# Shaping a Minibinder Against a HepT-like Domain

The target, a bacterial HepT-like domain-containing protein: MEKRVKILVAELEAQQKEIFTLHSTIQEKSKRLTPQLDDEDLINSLAYKLHNLYSAYEDLFKLVARFFENQIADMSGYHSELLNRMRLQIEGVRPRLLSDESFMLLDELRGFRHVFRHAYSYKLDAERVIKLSEKTASLIAPFQKDFEAFKKKIMS

The starting binder, 87 residues long: MTLKEFAELKIKEGEEIIENAKESEKPELRKILKKIEKTLEKLVKENDPKYLQDIYDHAMEIPNIYIKDKFLEIFDEVADFFALENQ

The site centred on a helical stretch of the target, running from F103 through D107, R110, G111, H114, V115, R117 and H118. Beyond it lay Y122 in a loop and R128 in a helix, while target S80, E81 and N84 formed another edge. The binder covered this surface with its third and fourth helices.

All structures here were predicted, and each outcome reflects a computed interface score that no experiment has confirmed. In each round, a script applied one or more swaps to the incumbent, the best design up to that point.

## The helix faces over R128 and H114

Round 1 made the swap D57->E in the binder's third helix, where the aspartate formed a salt bridge with target R128. The variant was a poorer predicted binder. Glutamate kept the bridge, but binder Y56 lost its hydrogen bonds to the backbone of target G111 and F112 and its packing on G111. New contacts of Y56 with target H114, and of binder Q53 with target V115, did not compensate. The extra methylene probably disturbed the fit nearby even though the charge was unchanged.

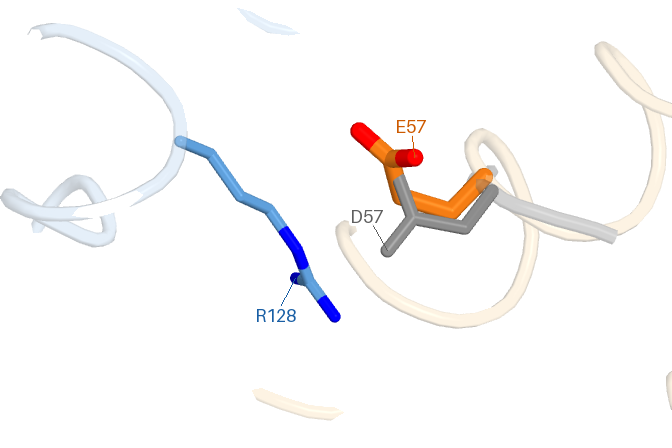
D57->E beside target R128, with the old side chain in gray, the new one in orange and the target in blue. Throughout, dashed lines are the polar contacts of just the one model drawn; the description keeps to bonds found in a majority of the models.

Round 2 tried F75->Y in the fourth helix, where the phenylalanine lay against target H114, V115 and H118. The modelled interaction got stronger, and Y75 was carried forward. The ring still met both histidines but no longer V115, while binder Q53 lost its packing on target Y122 and binder Y66 its packing on target S80. No new hydrogen bond appeared. A hydroxyl may suit these polar surroundings, but the contacts did not account for the gain.

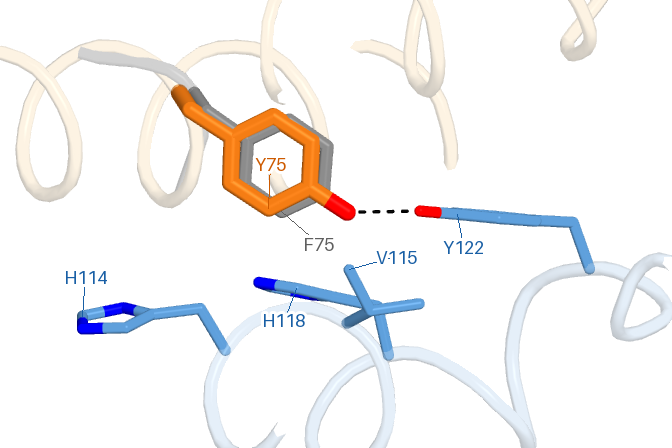
F75->Y with target H114, V115, H118 and Y122.

## The edges of the fourth helix

In round 3, Y66->D replaced a binder tyrosine that by then rested on target E81. This design was superior by the score and became the incumbent. The aspartate only grazed E81, and placing one acid near another offers no obvious benefit. The ring was evidently dispensable, though why the swap helped remained unclear.

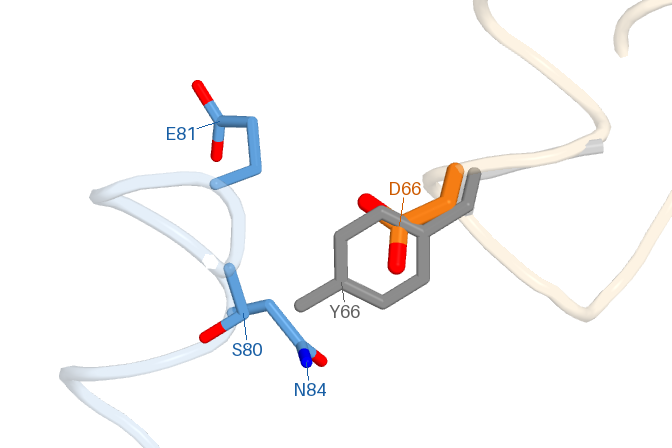
Y66->D near target S80, E81 and N84.

Round 4 combined D66->A/A83->V. Both binder residues were marginal to the interface, D66 brushing target E81 and A83 brushing target S121. The pair was predicted to bind worse and was dropped. A66 had no lasting contact with the target, whereas V83 now packed on S121. Losing a polar surface residue or adding a β-branched one, which helices accept less readily than alanine, could each have been responsible.

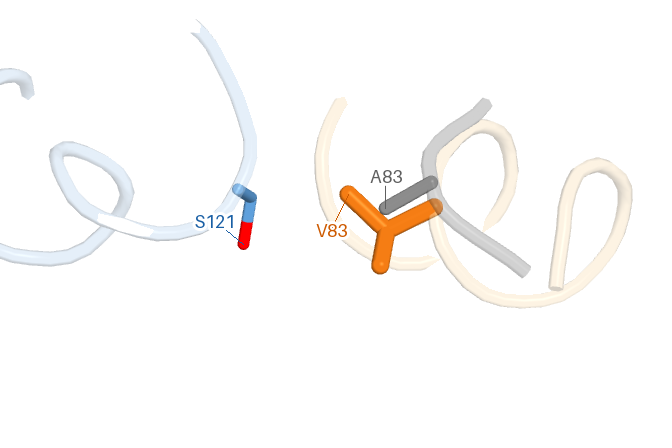
A83->V next to target S121.

Round 5 introduced I65->Y/D76->H. Binder I65 nestled among target E81, N84, F103 and R110. Binder D76 lay against target H114, hydrogen-bonded to H114 and H118, and formed a salt bridge with R117. The variant was a far poorer predicted binder, and the model could not place it reliably on the target. Tyrosine may have been too large for the isoleucine's niche, and histidine lacked the negative charge that paired with R117, but the two effects could not be separated.

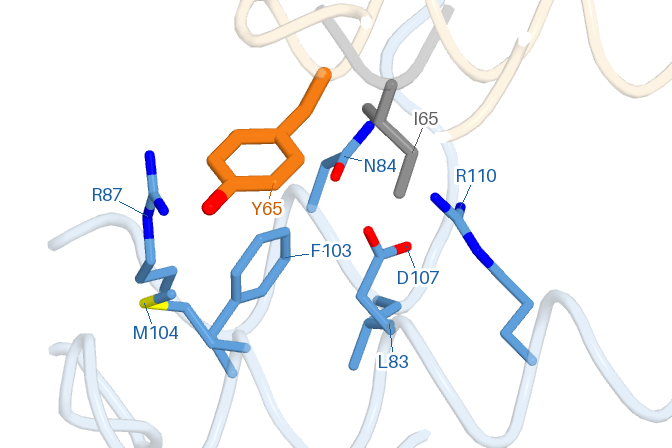
I65->Y among target L83, N84, F103, D107 and R110.

## The third helix and the surface behind it

Round 6 applied P49->S/Q53->N. Binder P49 touched target Y122, and Q53 packed on Y122 and R128, also hydrogen-bonding to the latter. The design was predicted to bind better, so both swaps were kept. Serine maintained the contact with Y122, while asparagine retained only the packing on R128. With no contact gained, one possible explanation is that a shorter side chain at 53, or relief from proline's rigidity at 49, let the helix settle more comfortably. Neither swap was tested alone.

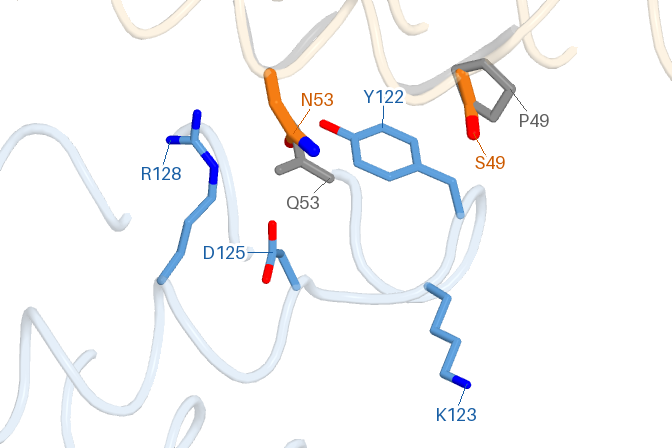
P49->S/Q53->N with target Y122, K123, D125 and R128.

Round 7 tested T39->E in the binder's second helix, at a position with no regular target contact. The modelled interaction was essentially unchanged, and the incumbent stayed. Glutamate did not engage the target either, so its charge presumably had little to act on.

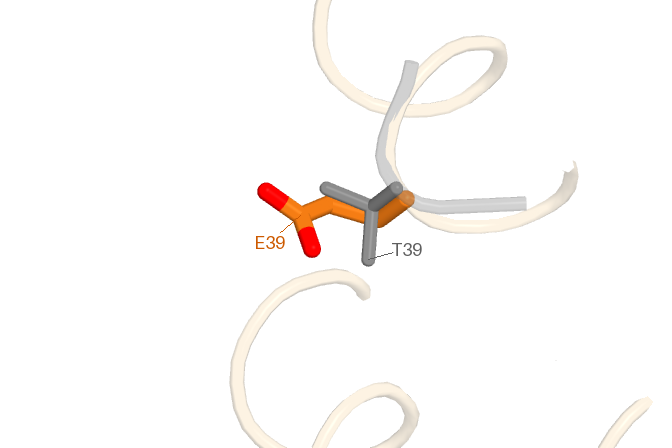
T39->E, with no target residue near enough to be drawn.

## Along the target's histidines

Round 8 paired L72->Y/Y75->F. Binder L72 packed on target H114, and Y75 on H114 and H118. The result was far inferior by the score. Y72 reached target G111 as well as H114, binder M60 shifted from G111 to target E108, and F75 still lay on both histidines. These modest changes did not explain so large a drop. Since the second swap undid round 2, the missing hydroxyl was a suspect, but this round alone could not clear the new ring at 72.

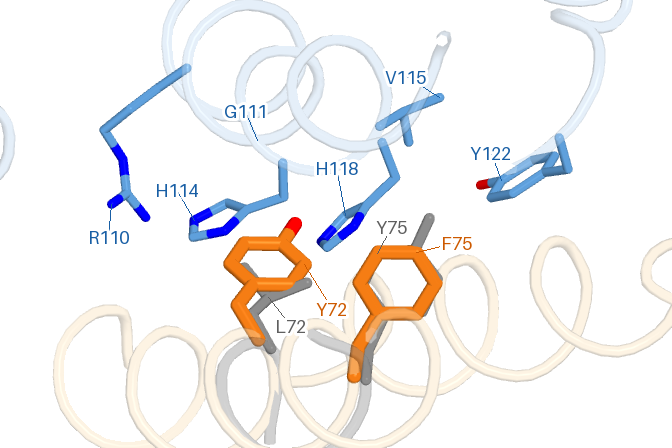
L72->Y/Y75->F with target G111, H114, V115 and H118.

In round 9 the swaps were A79->T/A83->S, at binder alanines that respectively packed on target H118 and skimmed target S121. The variant was predicted to bind about as well as the incumbent and was not adopted. T79 touched both H118 and target Y122, and S83 packed on Y122 and made a backbone hydrogen bond with it. This end of the helix apparently tolerated small polar residues, although the added contacts brought no net advantage.

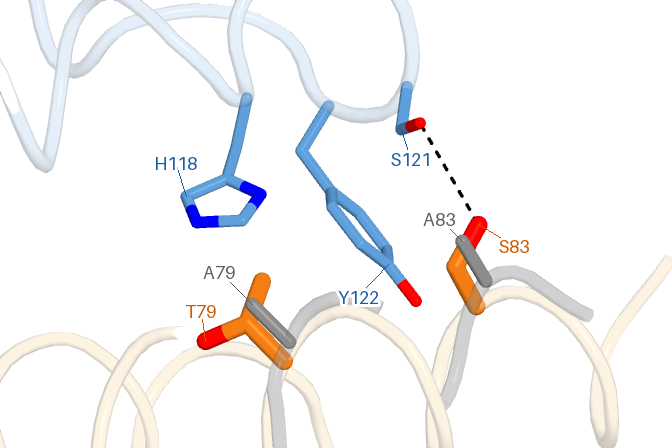
A79->T/A83->S near target H118, S121 and Y122.

Round 10 made L72->M/D76->Y. Binder L72 leaned on target H114, while D76 hydrogen-bonded to and packed on H114 and H118 and paired with R117. The modelled interaction got much weaker, with no dependable binding arrangement. Leucine to methionine is usually mild, whereas tyrosine put a large neutral ring where a compact acid had been. Replacement of D76, shared with round 5, was the likelier cause, though again it had not been isolated.

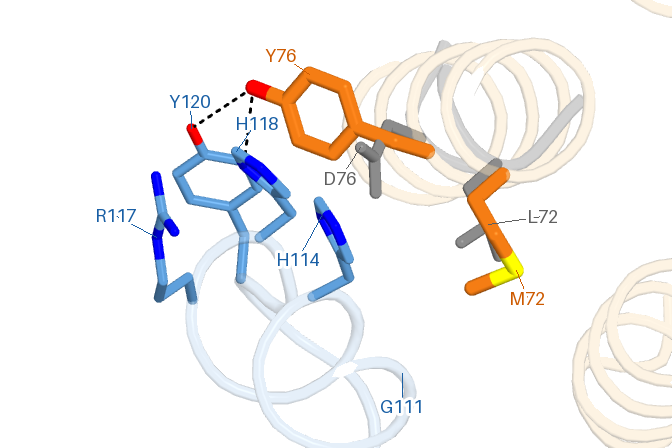
L72->M/D76->Y with target G111, H114, R117 and H118.

## The glycine patch and its surroundings

Round 11 tried Y56->L. This binder tyrosine packed on target G111 and V115 and hydrogen-bonded to the backbone of G111 and F112. The leucine variant was inferior by the score. L56 touched V115 and target R128 but lost G111 and the hydrogen bonds, and binder N53 came away from R128. Glycine leaves the backbone of a helix accessible, and tyrosine probably suited that patch by supplying both a flat ring and a hydroxyl. Leucine had neither.

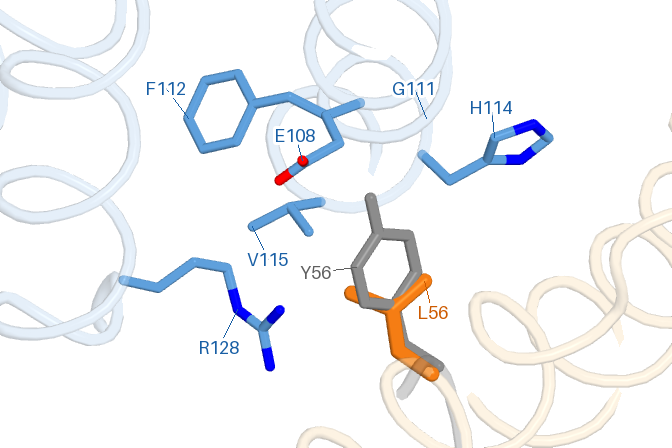
Y56->L with target G111, F112, V115 and R128.

Round 12 brought T2->N/V78->T, the first in a loop at the binder's N-terminus and the second in its fourth helix. Neither original residue was in sustained contact with the target. The design was a better predicted binder and became the incumbent. The new residues also stayed clear of the target, so direct contacts gave no explanation. Any benefit presumably came through the binder's own conformation and could not be assigned to one swap.

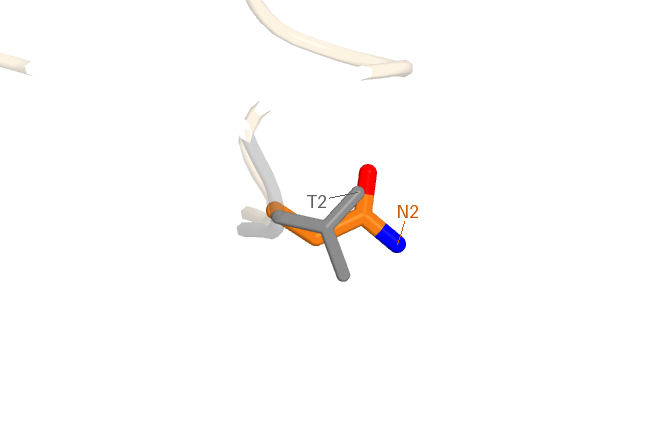
T2->N, shown without target residues because none lies close enough.

Round 13 returned to D57->E on the updated incumbent, whose aspartate still bridged to target R128. This time the variant was predicted to bind far worse. E57 kept the bridge and added packing on R128, but in the neighbouring helix binder D76 lost its packing on target H118 and binder A79 lost a backbone hydrogen bond with target Y122. As in round 1, the ion pair survived while other contacts suffered, suggesting that side-chain length here affected how the whole binder sat.

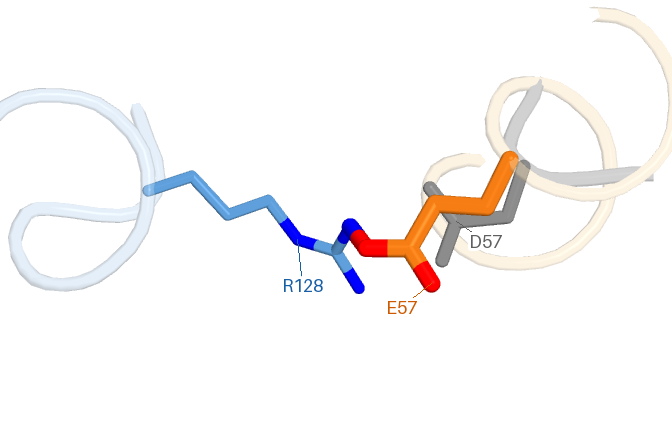
D57->E facing target R128.

Round 14 made L72->Y by itself, replacing the binder leucine that packed on target H114. The design was about level by the score, and leucine was retained. As in round 8, Y72 touched target G111 and H114, and binder M60 moved from G111 to target E108. Binder Y56 also took over packing on target R128 from N53. Tyrosine was therefore tolerated at 72, which pointed to Y75->F as the main liability in round 8, although the backgrounds differed and the swaps may have interacted.

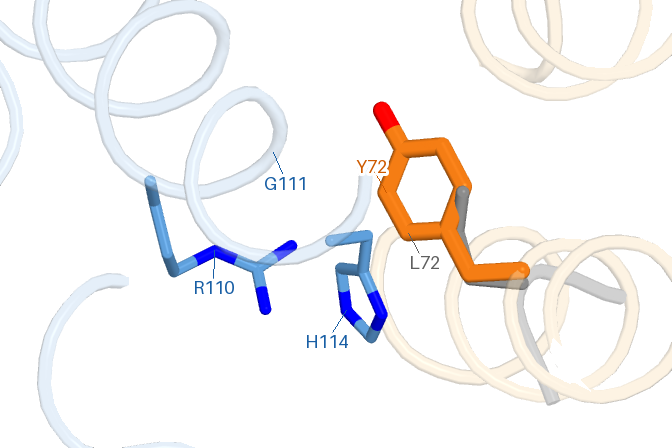
L72->Y with target R110, G111 and H114.

Round 15 combined Y56->R/K68->R. Binder Y56 held its packing on target G111 and V115 and its bonds to the target backbone, while binder K68 formed a salt bridge with target D107. The variant was a much poorer predicted binder, and its position on the target was left uncertain. Arginine at 68 preserved the charge, but at 56 it removed the ring and introduced a positive charge near target R128. Round 11 made position 56 the stronger suspect without excluding a contribution from 68.

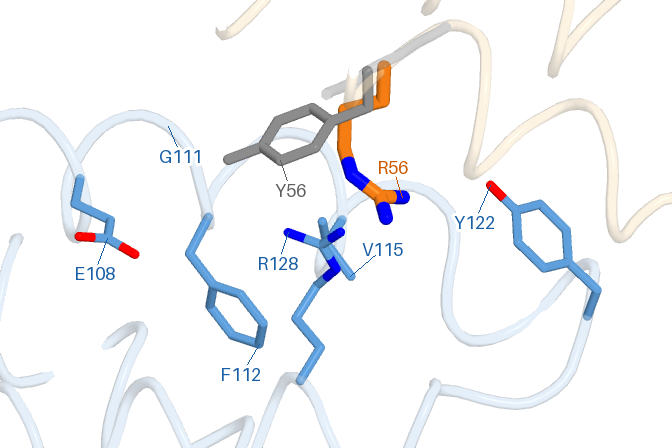
Y56->R with target E108, G111, F112, V115 and R128.

## The H114, R117 and H118 cluster

Round 16 tested the single swap D76->T. The binder aspartate packed against target H114, R117 and H118, with hydrogen bonds to the histidines and a salt bridge to the arginine. The modelled interaction became far weaker. Threonine kept only packing on H118. Elsewhere, binder S49 lost its packing on target Y122, A79 its backbone hydrogen bond with that residue, and I65 its contact with target N84. A new hydrogen bond from binder Y75 to Y122 did not make up for this. The carboxylate probably anchored the helix, a reading that also fitted the histidine and tyrosine variants.

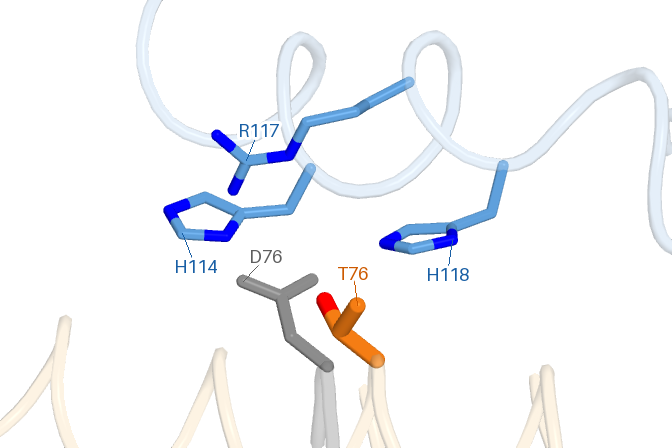
D76->T with target H114, R117 and H118.

Round 17 applied L72->T/D76->T, altering the binder leucine on target H114 together with the aspartate that linked H114, R117 and H118. This design was far inferior by the score, and no trustworthy complex emerged. D76->T had already been costly alone. The smaller threonine at 72 may have further loosened the hold on H114, but its share was unknown.

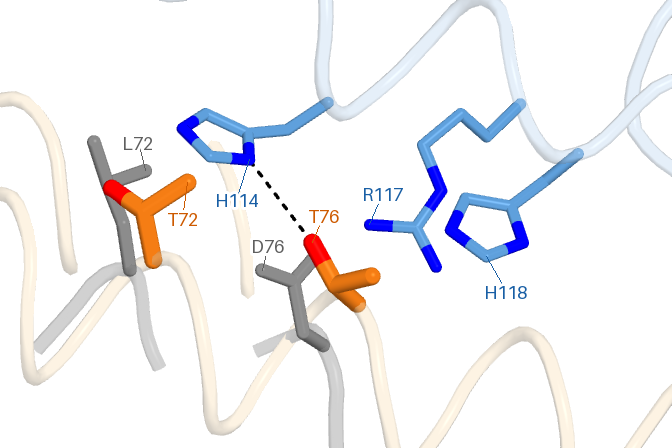
L72->T/D76->T near target H114, R117 and H118.

## What the target asks of a binder

The best design overall was the incumbent from round 12, carrying T2->N/P49->S/Q53->N/Y66->D/F75->Y/V78->T. It was predicted to bind far better than the starting design, and its interface was modelled with confidence.

Its sequence: MNLKEFAELKIKEGEEIIENAKESEKPELRKILKKIEKTLEKLVKENDSKYLNDIYDHAMEIPNIDIKDKFLEIYDETADFFALENQ

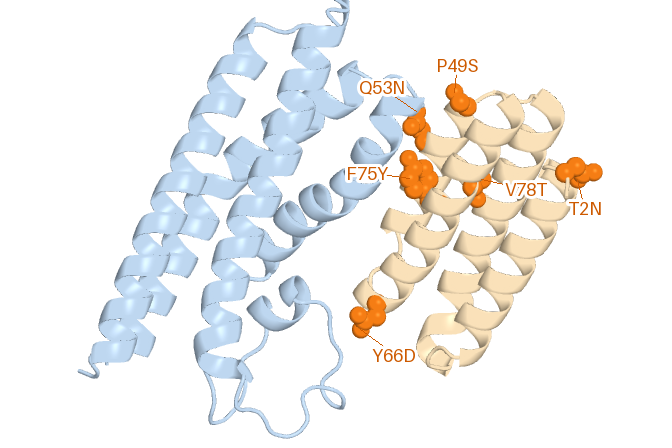
The final complex, with the target in pale blue, the binder in pale orange and the side chains that differ from the start as orange spheres.

The predictions favored a compact acid at binder position 76, facing target H114, R117 and H118, and aspartate over glutamate at 57, opposite target R128. They favored tyrosine at binder 56, against the backbone of target G111 and F112, and at 75, across the histidines. Binder 72 accepted either leucine or tyrosine on H114.

The rest of the modelled interface included binder I65 by target F103, K68 paired with target D107, D69 with target R110, and D80 with target H118. Binder M60 lay on target G111, and S49, L52 and F82 on target Y122. These roles were not tested by single swaps. At the margins, the predictions favored aspartate at binder 66 and the combination of S49 and N53, and tolerated small polar residues together at 79 and 83.

The changes to avoid, by these predictions, were removing the acid at 76, lengthening the acid at 57, replacing the tyrosine at 56 and taking the hydroxyl from 75. Added contacts alone were a poor guide to a better predicted binder.